# Reading an antibody interface with a LysR family regulator

The target is a bacterial LysR family transcriptional regulator, possibly a single domain of it.

Target sequence: ARHMDTLKAIQVFVSIAQHGNLTKAAEHLNYSRAMVSRYLEHLEHTFSTRLFQRNTRKISLTPAGEKALLYCENILQQQQLLQELAAPEQHNGTIRFTCGLFLFELGVAECIRQFKRQHPHIQFDVYLTESTMD

Starting antibody Fv, numbered sequentially along each chain: VH: QVQLQQPGAELVKPGASVKLSCKASGYDDDIGELNWVKQRPGQGLEWIGNIRTAARKIHYNEKFKNKATLTVDTSSSTAYMQLSSLTSDDSAVYYCANIGPSEDYWGQGTLVTVSA VL: DIVMTQAAPSVPVTPGESVSISCRSSKSLVDVLGYNSLYWFLQRPGQSPQLLIYRASDRYSGVPDRFSGSGSGTAFTLRISRVEAEDVGVYYCLQSTLTTSTFGAGTKLELK

The two are predicted to dock like this:
């Protein structure tokens, strides 16, 4: 799957957790229930684990899902922060920050790629670390 | 069929605390994201915070972080907001609400009056 | 934190005319799917707020098509064509982009 598909899957997962059911998430995202299910499956493949319990009437996160939610929310926060850096068109500059390798590969790199398409004069210096999930 | 039921009024003394209830009924599944909103007489709406029951997360407007405490009792489908150290500035109507593309459900609001 | 600004505290209108109400955000409200997490509410006197528009431009069920929303990023407009007496009240924009939400200060629609 392409990186854009993973960012959409991240938004879908966070929306399911936010609203507590797939149908409500689908309505919020303007997707079909089938699309929501497909994106969720994509993200579960990416994490190599289930993110929600299978056998309950209500949606509930697995322990892996709870951790994944923290990562996914962080990625969405990074995307939002990049939108805040929309400088005047003539601004040249370098944005420097530190990012864990896992989060970078999961979604932050795509956030940067999207930002650079709209702001090609901005450069990034990203320092990658091998942080553990805490 | 979905309803958010709130008591109509609460009269409280300055310095005290009050715990406002919001009872949800008519939901087929999880309550989802429940929002709390303040409105002083003749004033605009202020978002206080939310509680996301499936994610088990609570978020606050920084202005209310030390004033309001949000909880939920899932067995009774009742959400609560406790307001502490009440002053006359806390006299307002307080709403609970679900907001979304198919969910525009608001309680009727609880008028809290802090008599000075 | 995201600040929502409704610069006009009130807007007078003649019944039958059209009016626009503006809302600006201090940060972009565009999510990764390209949608703006921006809502418009009407609060009539003595009533709870009611949703008019979600995702900046989508009308909530039952809302007349004379209400329309537009805008993207940081600047948003609610347009009411052919204003009626029952449209009187206070209009609020609300951002709900990630974890927290913020209302604008409101714009009161008044009949001339």
């Amino acid at each position: 799957a392409r990186h854009m598909d993973t960012l959409k899957a991240i938004q879908v997962f966070v929306s399911i957790a936010q609203h507590g059911n797939l149908t409500k998430a689908a309505e919020h995202l303007n997707y079909s229930r089938a699309m929501v299910s497909r994106y969720l499956e994509h993200l579960e493949h990416t994490f190599s684990t289930r993110l929600f319990q299978r056998n309950t009437r209500k949606i509930s996160l697995t322990p892996a899902g709870e951790k994944a939610l923290l990562y996914c929310e962080n990625i969405l926060q990074q995307q939002q922060l990049l939108q805040e850096l929309a400088a005047p068109e003539q601004h040249n500059g370098t944005i420097r920050f530190t990012c864990g390798l896992f989060l970078f590969e999961l979604g932050v790199a795509e956030c940067i790629r999207q930002f650079k398409r709209q702001h090609p004069h901005i450069q990034f210096d990203v320092y990658l670390t091998e942080s553990t999930m805490d | 069929q979905v309803q958010l039921q709130q008591p109509g009024a609460e009269l409280v003394k300055p310095g005290a605390s009050v715990k406002l209830s919001c009872k949800a009924s008519g939901y087929d599944d999880d309550i989802g994201e429940l929002n709390w909103v303040k409105q002083r007489p003749g004033q605009g709406l202020e978002w206080i915070g939310n509680i996301r029951t499936a994610a088990r997360k609570i978020h606050y407007n920084e202005k209310f972080k030390n004033k309001a405490t949000l909880t939920v009792d899932t067995s009774s489908s009742t959400a609560y907001m406790q307001l502490s150290s009440l002053t006359s500035d806390d006299s307002a109507v307080y709403y609970c609400a679900n907001i979304g593309p198919s969910e525009d459900y608001w309680g009727q609001g609880t008028l809290v009056t802090v008599s000075a | 934190d995201i600040v929502m600004t409704q610069a006009a505290p009130s807007v007078p209108v003649t019944p039958g005319e059209s009016v626009s109400i503006s809302c600006r955000s201090s940060k972009s409200l565009v999510d990764v799917l390209g949608y703006n997490s921006l809502y418009w509410f009407l609060q009539r006197p003595g009533q709870s707020p009611q949703l008019l528009i979600y995702r900046a431009s989508d009308r909530y069920s039952g809302v007349p098509d004379r209400f329309s929303g537009s805008g993207s990023g940081t600047a948003f407009t609610l347009r009411i064509s052919r204003v009626e007496a029952e449209d009187v009240g206070v209009y609020y924009c609300l951002q709900s982009t990630l974890t927290t939400s913020t209302f604008g200060a409101g714009t009161k629609l008044e009949l001339k």

All structures and binding effects here come from computation rather than measurement.

## Variant 1

With tryptophan in place of VH Tyr27, isoleucine in place of VH Arg52 and leucine in place of VH Arg56, does the antibody bind more or less avidly?

Prediction: Much less avidly, it seems, with no dependable pose. In the parent sequence, VH Tyr27 makes no lasting contact, while in CDR-H2, Arg52 rests against target Gln18 and Arg56 pairs with target Glu66. Hydrocarbon side chains may suit these polar partners poorly, though no single replacement can be blamed.

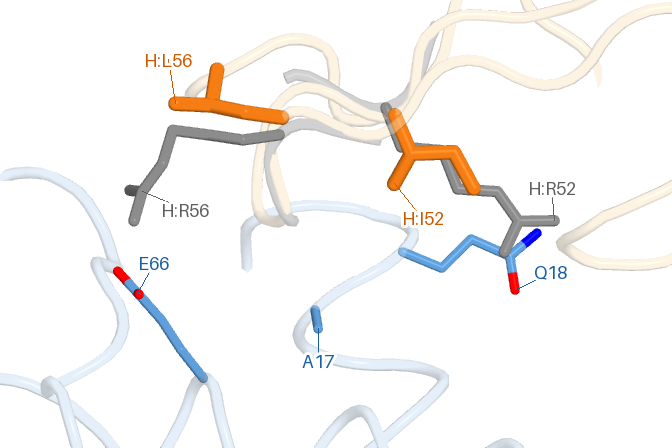
Isoleucine and leucine in place of VH Arg52 and Arg56 (old side chains gray, new orange), overlaid on the parent pose near target Gln18 and Glu66 (blue). The close-ups each come from a single predicted structure, whose polar contacts are dashed; some don't hold up in repeat predictions, and the text doesn't count them.

## Variant 2

Serine in place of VH Ala55 and isoleucine in place of VL Leu33: good idea or bad idea for binding?

Prediction: Bad idea; binding drops sharply and the pose becomes uncertain. VH Ala55 normally nestles against target Ala17, hydrogen-bonding backbone to backbone. VL Leu33, in CDR-L1, touches target Lys8, Gln11, Leu29 and Tyr31. An added hydroxyl or a shifted branch could spoil either fit.

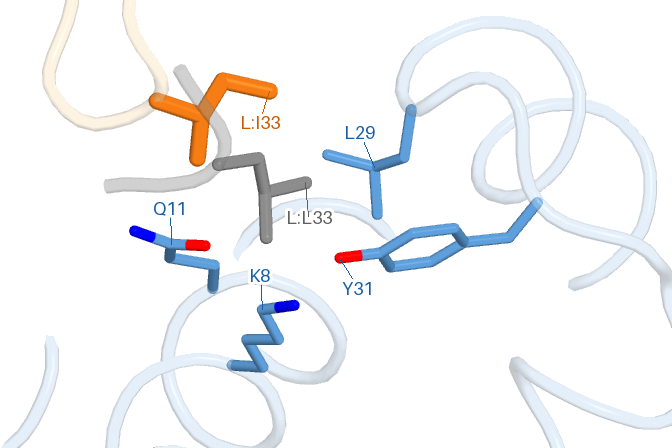
Isoleucine in place of VL Leu33, near target Lys8, Gln11, Leu29 and Tyr31.

## Variant 3

Is a variant with arginine in place of VH Lys57 and aspartate in place of VH Glu103 likely to gain or lose affinity?

Prediction: Likely to lose a great deal, with no reliable placement. The original residues form salt bridges, VH Lys57 with target Glu73 and VH Glu103 with target Lys24. Both charges survive, so altered reach or shape may be responsible.

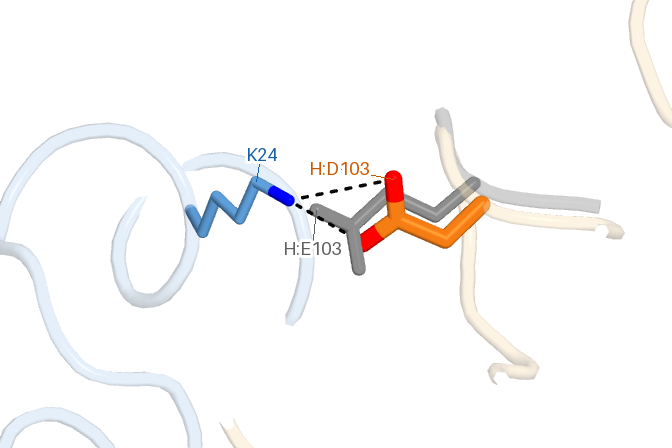
Aspartate in place of VH Glu103, beside target Lys24.

## Variant 4

Do valine in place of VH Ala54, arginine in place of VH Lys57 and asparagine in place of VL Ser37 gain or lose affinity against the parent sequence?

Prediction: They gain affinity and are carried forward. VH Val54 settles against target Ala17, Gly20 and Ile59, which alanine only grazes. VH Arg57 keeps the bridge to target Glu73 and adds contact with Leu69. VL position 37 has no lasting contact either way. A hydrogen bond to target Gln18 from VH Glu33 gives way to one from the VL Leu98 backbone.

Fuller packing plausibly helps. Arginine's acceptability here also casts suspicion on the shortened acid in variant 3.

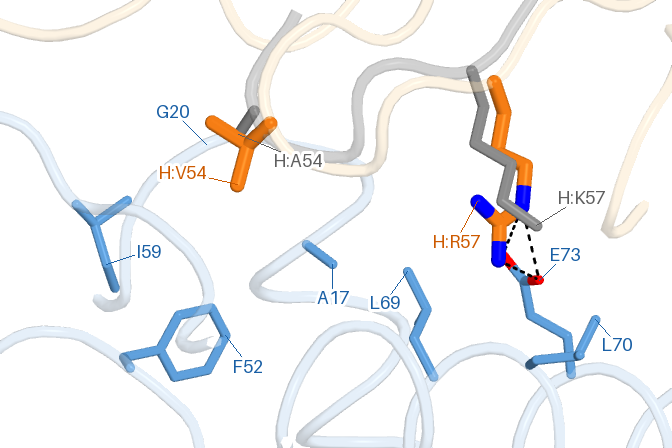
Valine and arginine in place of VH Ala54 and Lys57, near target Ala17, Gly20, Ile59, Leu69 and Glu73.

## Variant 5

With serine in place of VH Arg52 and histidine in place of VH Arg57, is binding more or less avid?

Prediction: Far less avid, apparently. VH Ser52 still touches target Gln18 and adds hydrogen bonds to the Ala17 and Gln18 backbone. VH His57 stays against target Leu69, but its link to Glu73 becomes an ordinary hydrogen bond. VL Tyr35 also loses its hydrogen bond to target Asn30. The new bonds may not repay the lost charge pairing.

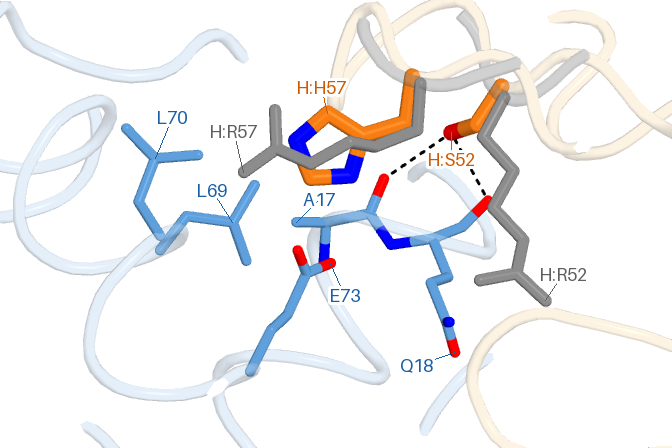
Serine and histidine in place of VH Arg52 and Arg57, near target Ala17, Gln18, Leu69 and Glu73.

## Variant 6

Tyrosine in place of VH Arg57 and histidine in place of VH Ser102: good idea or bad?

Prediction: Bad idea; affinity falls steeply and no trustworthy pose emerges. Tyrosine cannot reproduce arginine's salt bridge to target Glu73. In CDR-H3, histidine may be too bulky to copy serine's hydrogen bond to target Glu27.

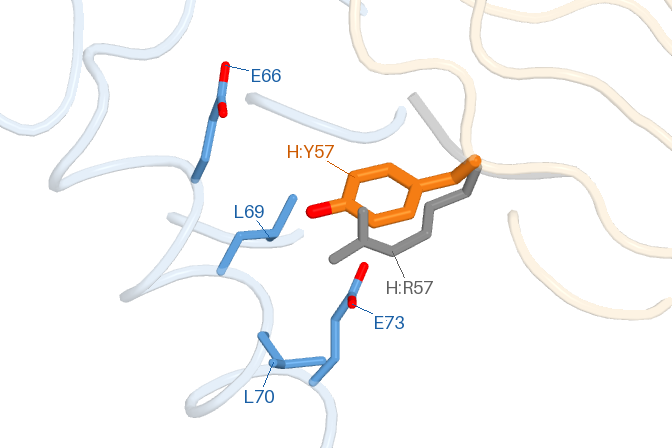
Tyrosine in place of VH Arg57, overlaid on the parent pose near target Leu69 and Glu73.

## Variant 7

Are tryptophan in place of VH Asp29 and tyrosine in place of VH Pro101 likely to raise or lower affinity?

Prediction: Likely to lower it greatly. In the parent, VH Asp29 hydrogen-bonds to target Asn21, and VH Pro101 lies against target Glu27 and His28. The variant docks differently: tryptophan finds no lasting partner, while tyrosine meets target Arg50, Gln53 and Arg54, hydrogen-bonding to Arg50. The large rings may not fit the original site.

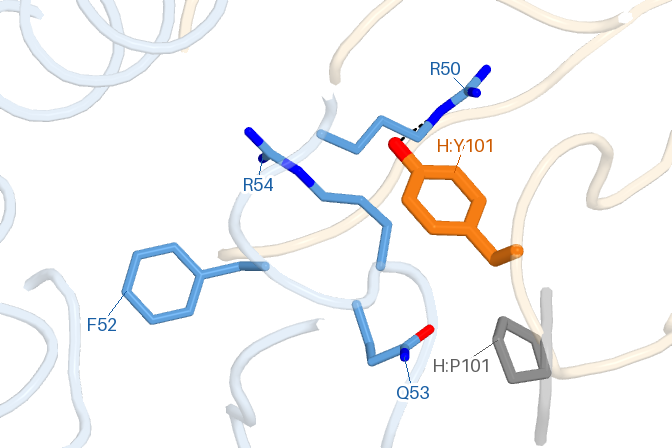
Tyrosine in place of VH Pro101 near target Arg50, Gln53 and Arg54, with the parent overlaid on the variant's pose.

## Variant 8

Does the antibody gain or lose affinity with glutamate in place of both VH Ser102 and VL Arg55?

Prediction: It loses heavily, and its placement is unclear. VH Ser102 ordinarily hydrogen-bonds to target Glu27, while VL Arg55, in CDR-L2, bonds to the backbone of target Glu27 and His28 and touches Asn30. Glutamate cannot donate those bonds, and two new acids near target Glu27 probably repel it.

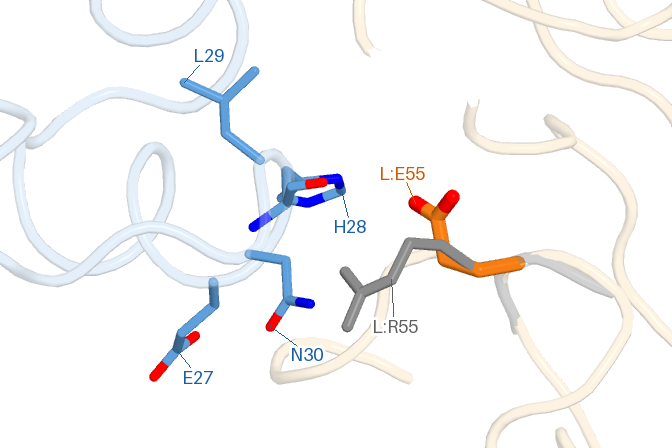
Glutamate in place of VL Arg55, overlaid on the parent pose near target Glu27, His28 and Asn30.

## Variant 9

Given isoleucine in place of VH Gly32 and methionine in place of VL Leu98, does the antibody bind more or less avidly?

Prediction: Much less avidly, it seems, without a credible pose. VH Gly32, in CDR-H1, skims target Gln18, His19 and Gly20, so isoleucine might crowd them or strain the loop. VL Leu98, in CDR-L3, contacts target Leu76 and Gln18. Methionine's share of the loss is unknown.

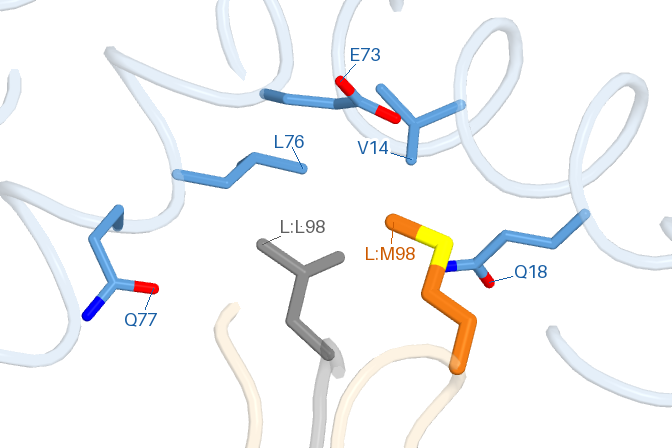
Methionine in place of VL Leu98, overlaid on the parent pose near target Gln18 and Leu76.

## Variant 10

Glutamate in place of VH Asp30, with glycine in place of both VH Glu103 and VL Arg55: good idea or bad?

Prediction: Bad idea; binding plunges and the pose is unresolved. VH Asp30 only brushes target Lys24 and Lys58. The glycines seem likelier culprits, removing the side chains that pair with target Lys24 and grip the backbone of target Glu27 and His28.

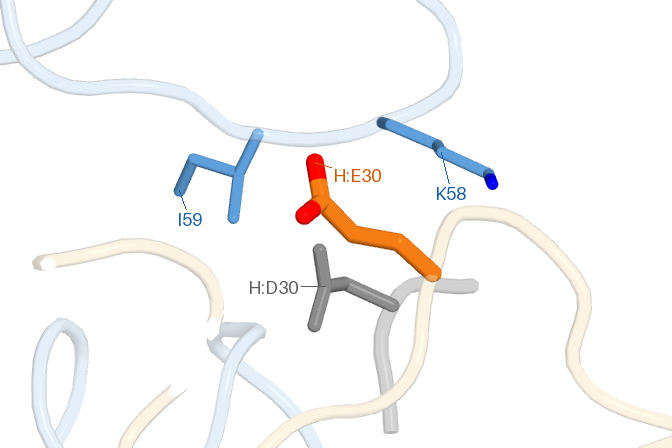
Glutamate in place of VH Asp30, overlaid on the parent pose near target Lys58 and Ile59.

## Variant 11

Is affinity likely to rise or fall with asparagine in place of VH Asp30 and tyrosine in place of VH Arg52?

Prediction: Likely to rise, and this becomes the parent sequence. Where aspartate makes only glancing contact, VH Asn30 touches target Gly20 and hydrogen-bonds to the backbone of Gly20 and Ile59. Its amide can donate hydrogen bonds, which may explain the gain, though VH Tyr52 could contribute as it takes over arginine's contact with target Gln18. Meanwhile, VH Val54 leaves target Ile59, and VL Leu98 loses its bond to target Gln18.

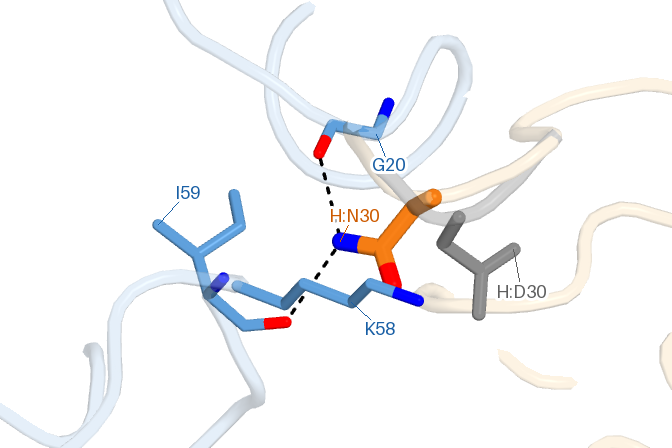
Asparagine in place of VH Asp30, near target Gly20, Lys58 and Ile59.

## Variant 12

Do tryptophan in place of VH Asn30, alanine in place of VH Gly100 and glycine in place of VH Pro101 gain or lose affinity?

Prediction: They lose a great deal, leaving no convincing pose. Tryptophan is unlikely to reproduce asparagine's bonds to the target backbone. VH Gly100 and Pro101 both sit by target His28, glycine only marginally, and replacing them could reshape CDR-H3.

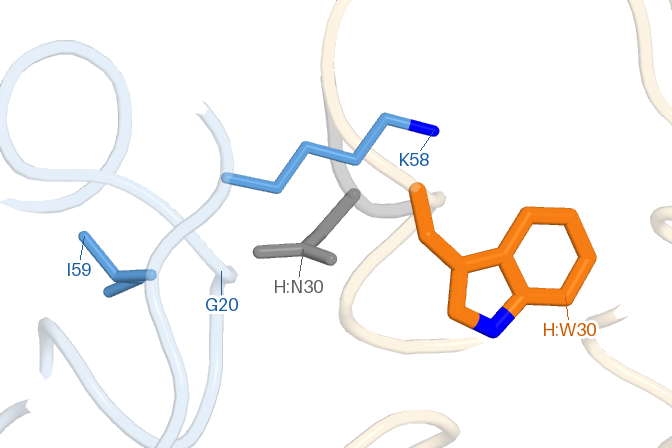
Tryptophan in place of VH Asn30, overlaid on the parent pose near target Gly20, Lys58 and Ile59.

## Variant 13

With threonine in place of VH Ile58 and serine in place of VL Leu98, is binding more or less avid?

Prediction: More avid, it seems, so both replacements are kept. VH position 58 has no lasting target contact before or after. VL Ser98 gives up leucine's packing against target Leu76 and just grazes Gln80. These contacts do not explain the gain.

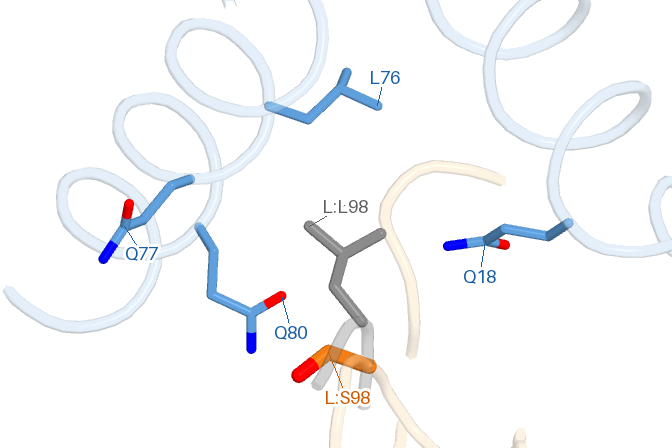
Serine in place of VL Leu98, near target Leu76 and Gln80.

## Variant 14

Isoleucine in place of VH Leu34 and valine in place of VH Pro101: good idea or bad?

Prediction: Bad idea; binding drops. Neither residue at VH 34 holds a target contact. VH Val101 scarcely reaches target Glu27 and His28, where proline sits snugly, and VL Tyr35 stops packing against target Asn30. Proline's rigid ring may help organize this patch.

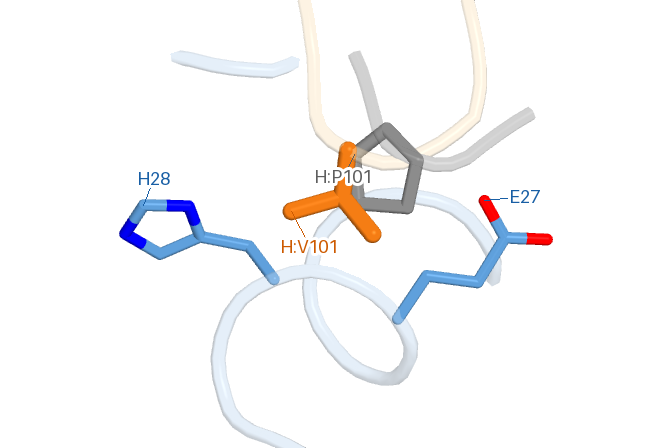
Valine in place of VH Pro101, beside target Glu27 and His28.

## What this target wants

Variant 13 is the best overall, with predicted binding far better than the start. It carries the replacements from variants 4, 11 and 13.

Final sequence: VH: QVQLQQPGAELVKPGASVKLSCKASGYDDNIGELNWVKQRPGQGLEWIGNIYTVARRTHYNEKFKNKATLTVDTSSSTAYMQLSSLTSDDSAVYYCANIGPSEDYWGQGTLVTVSA VL: DIVMTQAAPSVPVTPGESVSISCRSSKSLVDVLGYNNLYWFLQRPGQSPQLLIYRASDRYSGVPDRFSGSGSGTAFTLRISRVEAEDVGVYYCLQSTSTTSTFGAGTKLELK

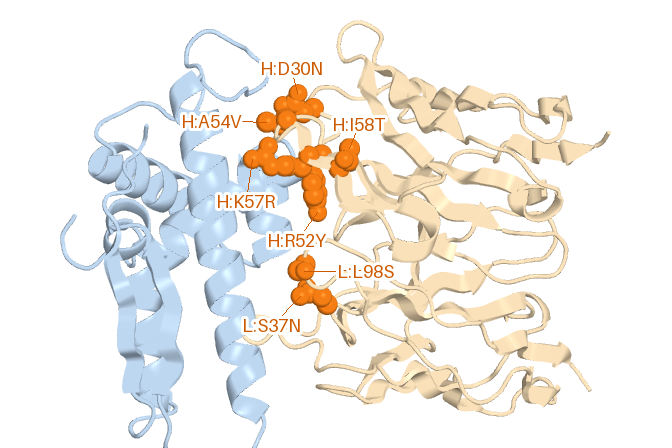
The final complex, with the target pale blue, the antibody pale orange and side chains differing from the start as orange spheres.

Replacements always come in groups, so individual preferences remain inferences. Around target Ala17 to Asn21, the predictions favor compact VH Val54 and Ala55, tyrosine at VH 52, and hydrogen bonding from VH Asp29 and Asn30. Around target Lys24 to Asn30, they favor a long acid at VH 103, rigid VH Pro101, small polar VH Ser102, the hydrogen-bond donors VL Tyr35 and Arg55, and hydrophobic VL Leu33. Target Glu73 and Glu84 pair with long positive side chains, VH Arg57 and VL Lys27.

The predictions disfavor bulky rings at VH 29, 30, 101 and 102, acids facing target Glu27, and shortening or neutralizing the side chains that reach target Lys24 and Glu73.